Edits to a nanobody directed at the Stormageddonvirus head-to-tail stopper

The target was the head-to-tail stopper from Stormageddonvirus: MYIRSCKGHRPPSLTEEIPMNDMMHRPEVSFPLRAIGKGEYEGTKVINGTKVVMNADKSMWAENTWSLHVWTVKADEDGYERYTLIHKSTEWSLKDCRMQAKMIATYEI

The starting nanobody, numbered sequentially along its chain, was: DVQLVESGGGLVQPGGSLRLSCAASGRGFSEYSVGWFRQAPGKEREFVVAISPGGNTTDAVSLEGRFTISRDNAKNTVYLQINSLRPEDTAVYYCASTRRRYVLGLIDEDVYSYWGQGTLVTVSS

Predicted starting complex, target first:
């Protein structure tokens, strides 16, 4: 008995529920991460009207281990900012953090 | 050096609200960032919300905005307002302080130098 849900990627039959083609052609949104200290990188950008901050930090405990944190920022009427953590992941490298930052900026904001 | 004392914990029904207080002693409290952490029975301590000296705050999206931190520097006190309480909010709540001023680093419990003894919040029907 063959179960379609176990098969690999069959784009036409898997997309009959949701048209994924429009999402795959979204313009890429860069999100530069700049050094702010040893093993510490940060970027800030407004995306679709939302201020976003991302941090990439190298682990002091494990080799080839980085963390990526993503925040959305909302200001109140007094100008104080509330930072809401929306993504936390462990990555193999700074390069992977940069790739993930771009994917989040492009597809998840 | 700063000493911290939490208060306001207790037994509350689901859907209710509580305000926890973190009273501080010591000079220069207005220069400290303050974070709230909680530890439920059998679980690891987790970050709830924090406030920087400048008034900016950080929280986790998993708390759905139900947790609001504020500070009153004239009273050397930080408050945690908890709304729409749920049974999974049952925990010992700790306040902690640090001289680190950057709000995004406040999610890491390892940056905090001073900790209170905790106050128990029990949410039970």
């Amino acid at each position: 008995m063959y179960i379609r849900s176990c098969k690999g990627h069959r784009p036409p039959s898997l997309t009959e529920e949701i048209p994924m083609n429009d999402m795959m052609h979204r313009p890429e949104v860069s999100f530069p991460l700049r050094a702010i200290g040893k093993g510490e990188y940060e970027g800030t950008k407004v995306i679709n009207g939302t201020k976003v901050v991302m941090n990439a930090d190298k682990s002091m405990w494990a080799e080839n281990t980085w963390s990526l944190h993503v925040w959305t920022v909302k200001a109140d009427e007094d100008g104080y900012e509330r930072y809401t953590l929306i993504h936390k992941s462990t990555e193999w490298s700074l390069k992977d953090c940069r790739m993930q930052a771009k994917m989040i900026a492009t597809y998840e904001i | 050096d700063v000493q911290l004392v939490e208060s306001g914990g207790g037994l509350v029904q689901p859907g209710g609200s509580l305000r926890l207080s973190c009273a501080a002693s010591g000079r220069g409290f207005s220069e400290y960032s303050v974070g709230w952490f909680r530890q439920a029975p059998g679980k690891e301590r987790e970050f709830v919300v924090a406030i920087s000296p400048g008034g900016n705050t950080t929280d986790a999206v998993s708390l759905e905005g139900r947790f609001t931190i504020s500070r009153d520097n004239a009273k050397n006190t930080v408050y945690l307002q908890i709304n729409s309480l749920r049974p999974e909010d049952t925990a010992v709540y700790y306040c902690a302080s640090t001289r680190r001023r950057y709000v995004l680093g406040l999610i890491d419990e390892d940056v905090y130098s001073y900790w209170g003894q905790g106050t128990l919040v029990t949410v039970s029907s």

Every structure and effect on binding described here came from computation, not experiment.

Trial 1 introduced N56W/T57G into the binder's CDR2. N56 had lain against target E81 and hydrogen-bonded to its backbone, while T57 had formed backbone-to-backbone hydrogen bonds with target E81 and Y83. The result was predicted to be a far worse binder than the starting design. No reliable binding pose emerged. Glycine may have loosened a segment that paired with a target strand, or tryptophan may have been a poor substitute for a small hydrogen-bonding residue.

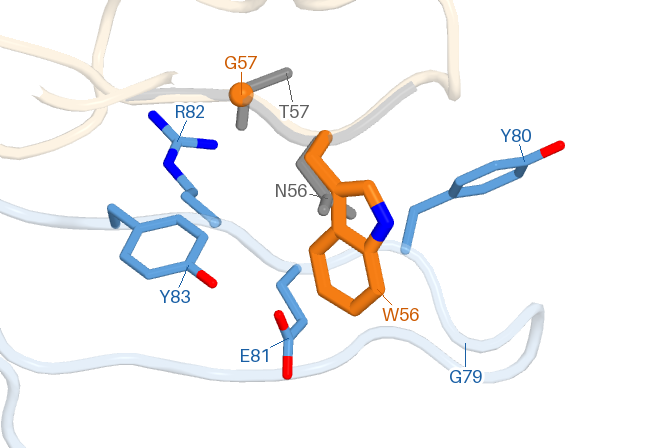
N56W/T57G overlaid on the starting pose near target Y80, E81, R82 and Y83, with old side chains gray, new ones orange and target residues blue. The close-ups each come from a single predicted structure, whose polar contacts are dashed; a bond that most other predictions lack is treated as absent in the text.

Trial 2 applied G54K/N56F/Y102L to the starting design. In CDR2, G54 had grazed target Y80 and N56 had engaged target E81; in CDR3, Y102 had hydrogen-bonded to target E42. The combination seemed to hurt predicted binding severely. The variant could not be placed with confidence. Two hydrogen-bonding side chains had become nonpolar, which may have mattered, but no edit could be singled out.

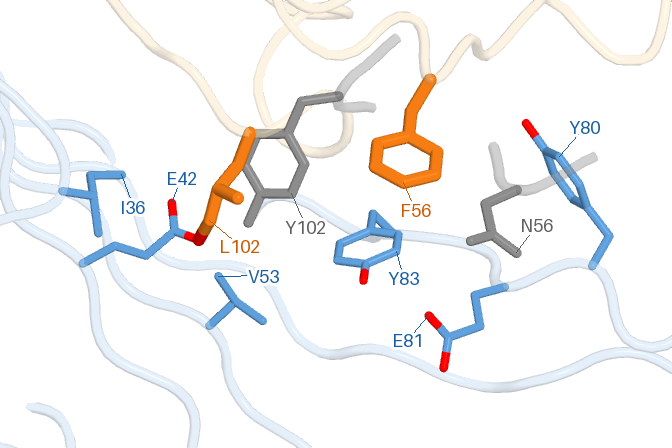
Y102L and N56F with target E42, V53, Y80, E81 and Y83.

Trial 3 tested G55R/R99L. G55 in CDR2 had only brushed target Y80, and R99 in CDR3 had made no lasting contact. The computed verdict was a gain, and this variant became the template, the running best on which further edits were made. R55 now rested against target Y80, while L99 stayed out of contact. Arginine can lie favorably along an aromatic ring, a plausible explanation, although an indirect effect of R99L was not excluded.

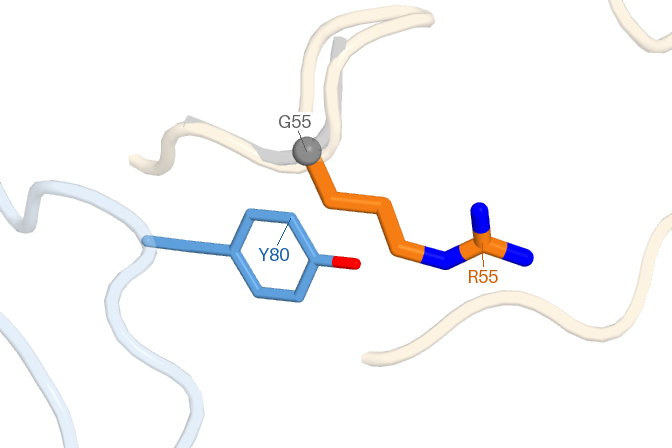
G55R beside target Y80.

Trial 4 made G105Y at a CDR3 position that had no persistent contact with the target. Relative to the template, the predicted outcome was a gain in binding, and the edit was kept. Y105 made only glancing contact with target E40, and binder L104 lost its packing against target V53. These contacts did not explain the improvement; replacing glycine may have steadied the loop.

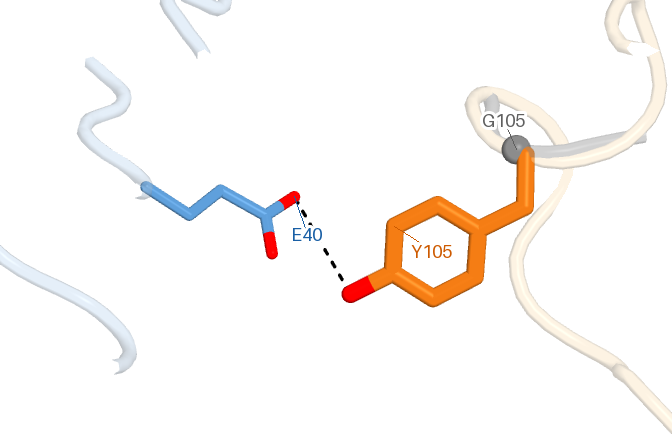
G105Y beside target E40.

Trial 5, R55D, replaced the CDR2 arginine that lay against target Y80. Predicted binding moved sharply downward, and R55 was retained. No dependable pose was found. Aspartate offers little surface to an aromatic ring, and its charge may have been unwelcome beside an acidic stretch of the target that includes E81.

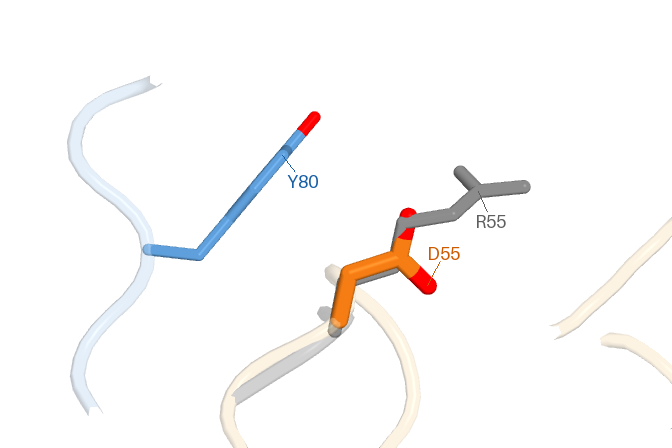
R55D overlaid on the template pose beside target Y80.

Trial 6, T58A, shortened a CDR2 residue that had packed against target Y83 and hydrogen-bonded to its backbone. Modelled binding improved greatly over the template, and the edit was carried forward. A58 now touched target W71; elsewhere, binder L104 gained contact with target N55 and framework residue V61 lost its packing against target T84. A methyl group probably fitted between the target's aromatic side chains well enough to outweigh the lost hydrogen bond.

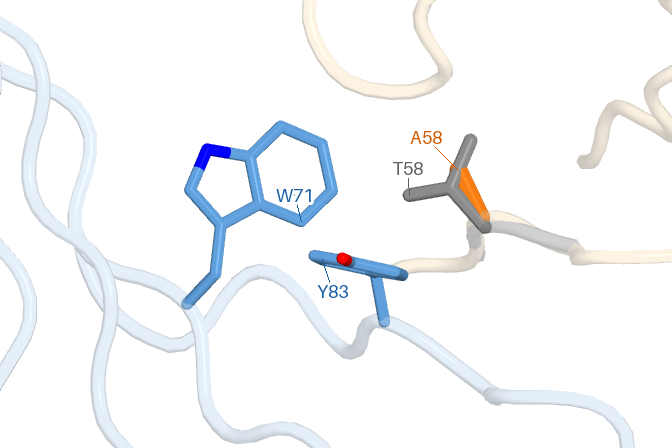
T58A with target W71 and Y83.

Trial 7, V103I, enlarged a CDR3 residue that sat against target Y83. The prediction was essentially no change in binding, so the template kept V103. Isoleucine touched the same tyrosine and nothing new, suggesting that either branched hydrophobic residue covered this ring adequately.

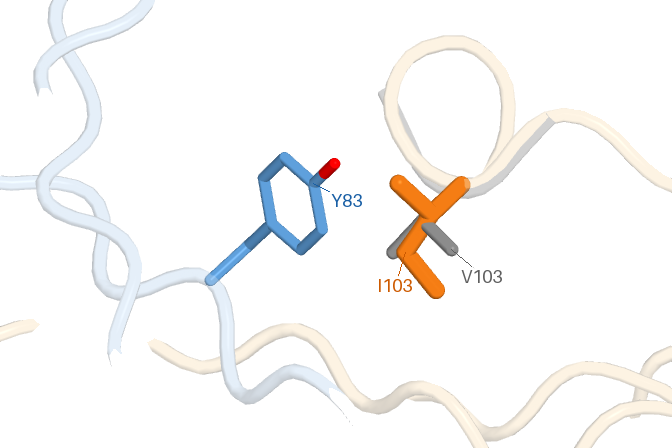
V103I beside target Y83.

Trial 8, A58V, added bulk to the CDR2 alanine next to target W71. The edit appeared to harm predicted binding greatly and was dropped. V58 contacted both target W71 and Y83, but binder Y102 and L104 lost their packing against target E42 and N55, respectively. Valine is branched like the original threonine, and both may have crowded this site enough to disturb CDR3.

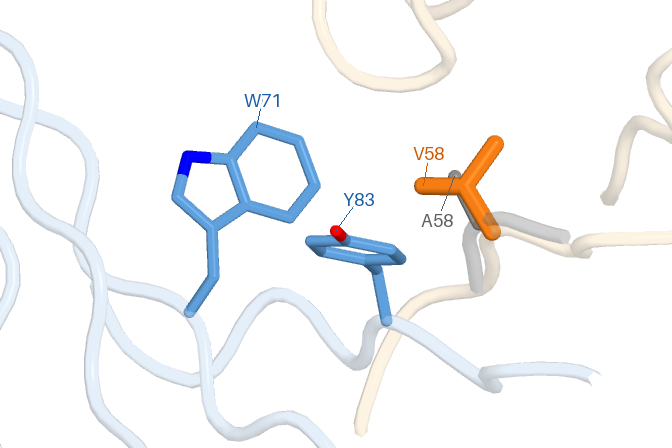
A58V with target W71 and Y83.

Trial 9 combined A58S/Y102F/I107F. A58 had touched target W71, Y102 had both packed against and hydrogen-bonded to target E42, and I107 in CDR3 had rested on target H69 and W71. The computed verdict was a large loss, leaving the template unchanged. Without a trustworthy pose, new contacts could not be assigned. A polar hydroxyl at position 58 or a bulky ring at 107 may have fitted poorly near the target tryptophan, but the three edits were not separated.

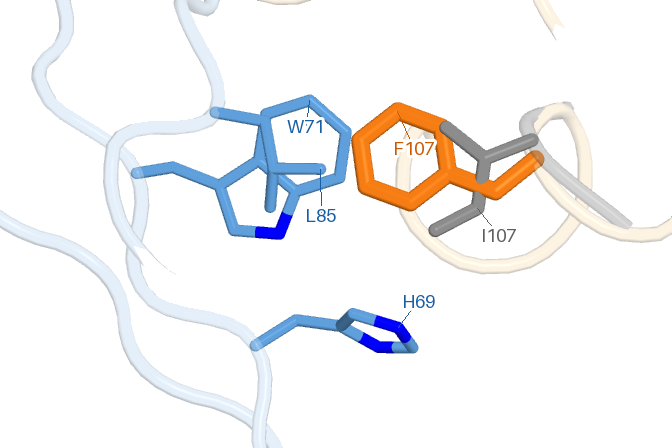
I107F overlaid on the template pose near target H69, W71 and L85.

Trial 10 introduced A58E/D59I/I107F. A58 and I107 had both contacted target W71, and I107 also target H69. D59 in CDR2 had formed a salt bridge with target R82, a hydrogen bond and packing with target T84, and backbone hydrogen bonds with target Y83 and L85. Against the template, the predicted binding outcome was a heavy loss, and the edits were discarded. The complex could not be modelled confidently. Placing a charge in a tight aromatic site, removing the salt bridge and enlarging residue 107 were all possible causes.

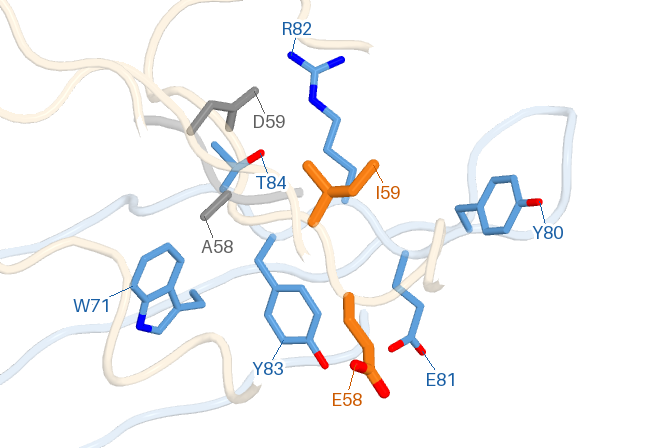
D59I and A58E overlaid on the template pose near target W71, R82, Y83 and T84.

Trial 11, D59G, removed only the CDR2 side chain that engaged target R82 and T84. The direction of predicted binding was steeply downward, so D59 stayed. The variant had no convincing pose. Glycine gave up the salt bridge and probably also made the backbone too flexible to pair well with the target strand.

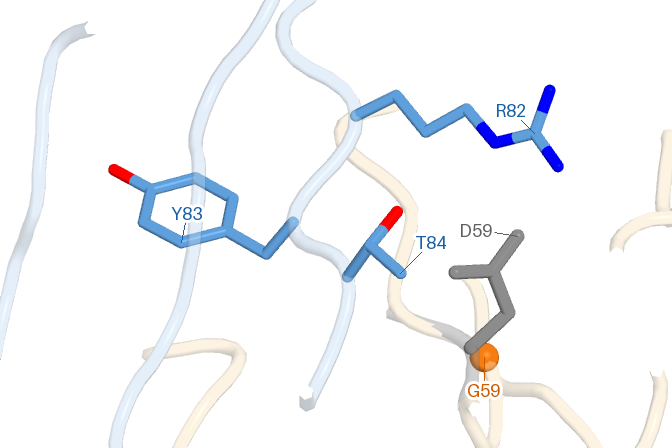
D59G overlaid on the template pose near target R82, Y83 and T84.

Trial 12, S113D, placed a negative charge at a CDR3 position with no sustained target contact. Computed binding held about steady, and the template was left as it was. D113 likewise stayed clear of the target, which probably explained the tolerance.

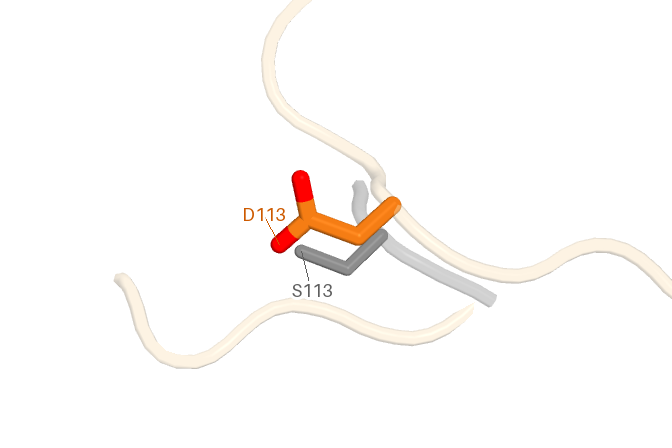
S113D, with no target residue near enough to be drawn.

Trial 13, T57Y, altered the CDR2 residue whose backbone paired with target E81 and Y83. This gave a much worse predicted binder, which was not retained. Y57 preserved the backbone hydrogen bonds and added packing against target E81 and R82, so the contacts did not account for the loss. The large ring may have strained the local geometry.

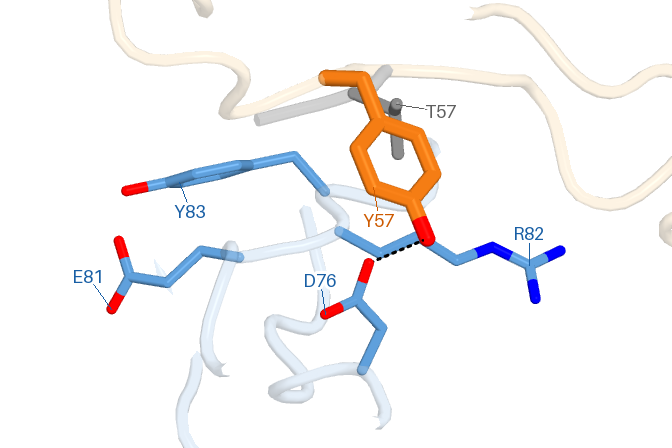
T57Y with target D76, E81, R82 and Y83.

Trial 14 made Y102N/V103I/S113D in CDR3. Y102 had hydrogen-bonded to and leaned on target E42, V103 had touched target Y83, and S113 had lacked a steady partner. Together the edits seemed to help predicted binding, and all three entered the template. N102 and D113 made no stable contact, and I103 remained on target Y83. However, binder L104 gained packing against target E42 and V53, and binder Y105 gained a hydrogen bond to target D57. Removing the ring at 102 may have let its neighbors settle closer. The other two edits had been neutral individually, which pointed toward Y102N, but it was never tested alone.

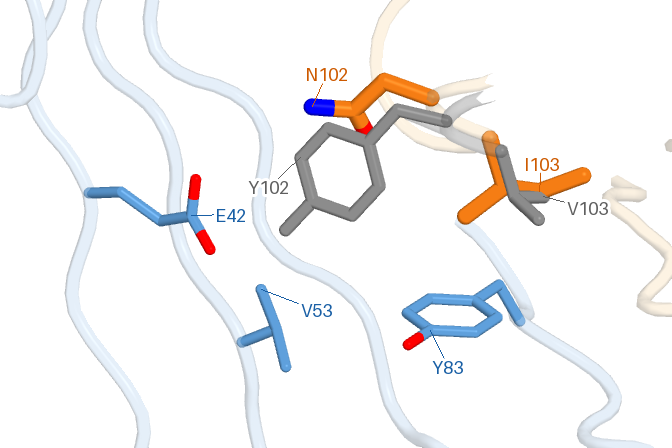
Y102N and V103I with target E42, V53 and Y83.

Trial 15 tested T57I/L104Y. T57 had paired through its backbone with target E81 and Y83, and L104 in CDR3 had nestled among target E42, V53, N55, W71 and Y83. The modelled verdict was a major loss, and neither edit was kept. I57 maintained the pairing and touched target R82. Y104 lost contact with target E42, and binder Y105 lost both its hydrogen bond and its packing with target D57. Tyrosine at 104 may have displaced the loop, although T57I could also have been responsible.

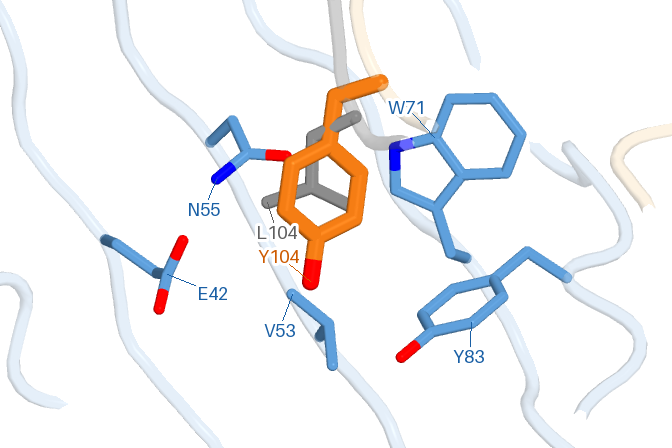
L104Y among target E42, V53, N55, W71 and Y83.

Trial 16 combined D59T/L104I/Y105F. The D59 side chain had bonded to target R82 and T84, L104 had occupied the patch around target V53 and W71, and Y105 had engaged target D57. Compared with the template, the expected outcome was a loss of binding, and the variant was set aside. T59 kept the backbone pairing but lost the salt bridge and the hydrogen bond to target T84. I104 lost target V53, and F105, lacking a hydroxyl, lay instead against target I36 and E40. Binder V61 and E64 gained contacts with target T84, apparently without making up the deficit. The share of each edit was unresolved.

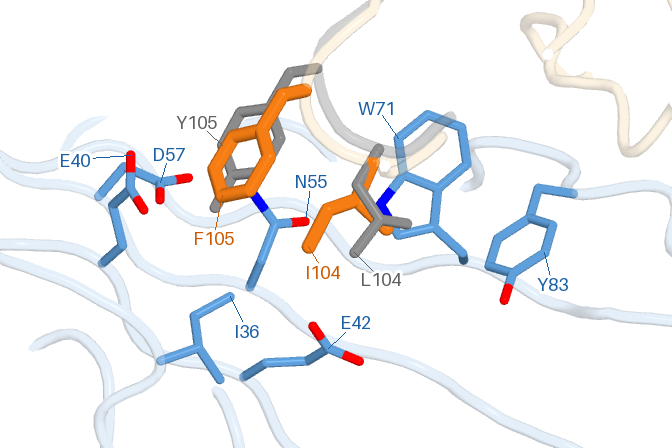
L104I and Y105F with target I36, E40, E42, N55, D57, W71 and Y83.

Trial 17, G54D, added a side chain to a CDR2 glycine that had scarcely reached target Y80. Predicted binding showed no clear movement either way, and G54 was retained. D54 made the same marginal contact. Unlike position 55, this site probably lay too far toward the rim for an aspartate to matter.

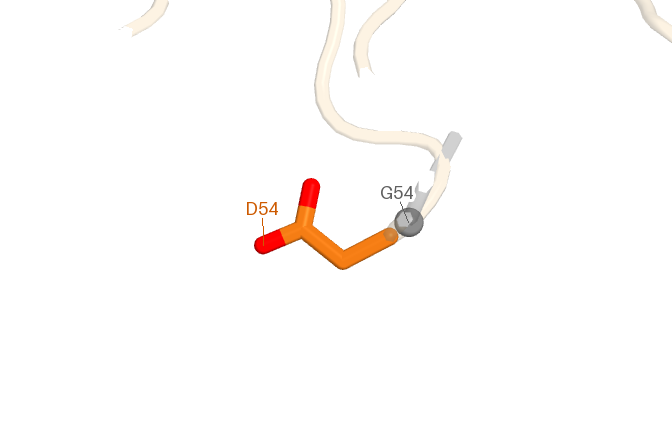
G54D, with no target residue close enough to appear.

Trial 18, T57N, put another small polar residue at the CDR2 position paired with target E81 and Y83. Computed binding deteriorated greatly versus the template, and T57 stayed. No reliable pose was obtained. Asparagine, like glycine, favors extended strands less than threonine does. That could not explain the tyrosine and isoleucine variants, so threonine's compact shape and hydroxyl may also have mattered.

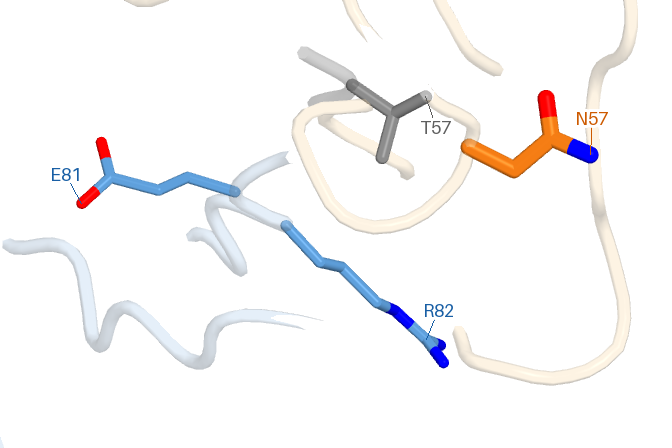
T57N overlaid on the template pose near target E81 and R82.

The best design was that of trial 14, carrying G55R/T58A/R99L/Y102N/V103I/G105Y/S113D. It had a confidently modelled interface and was predicted to bind far better than the starting nanobody. Its sequence was: DVQLVESGGGLVQPGGSLRLSCAASGRGFSEYSVGWFRQAPGKEREFVVAISPGRNTADAVSLEGRFTISRDNAKNTVYLQINSLRPEDTAVYYCASTLRRNILYLIDEDVYDYWGQGTLVTVSS

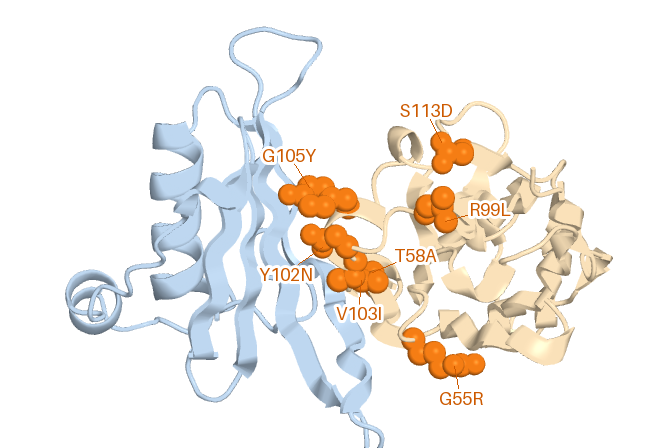
The whole final complex, with the target pale blue, the binder pale orange and side chains that differ from the start as orange spheres.

Overall, the predictions favored a binder whose backbone at T57, D59 and V61 paired with the target strand at E81, Y83 and L85. Along this segment, the preferred design had arginine at 55 against target Y80, asparagine at 56 bonded to target E81, threonine at 57, a small alanine at 58 beside target W71, and aspartate at 59 opposite target R82. In CDR3, the predictions favored aliphatic residues over the target's aromatic patch: valine or isoleucine at 103, leucine at 104 and isoleucine at 107. Tyrosine at 105 supplied a hydrogen bond to target D57, whereas position 102 needed no direct contact, and positions 54 and 113 tolerated aspartate. Single edits argued against aspartate at 55, replacement of T57, branched residues at 58 and glycine at 59. Aromatic residues at 56, 104 and 107 also appeared unfavorable, although they were tested only alongside other edits.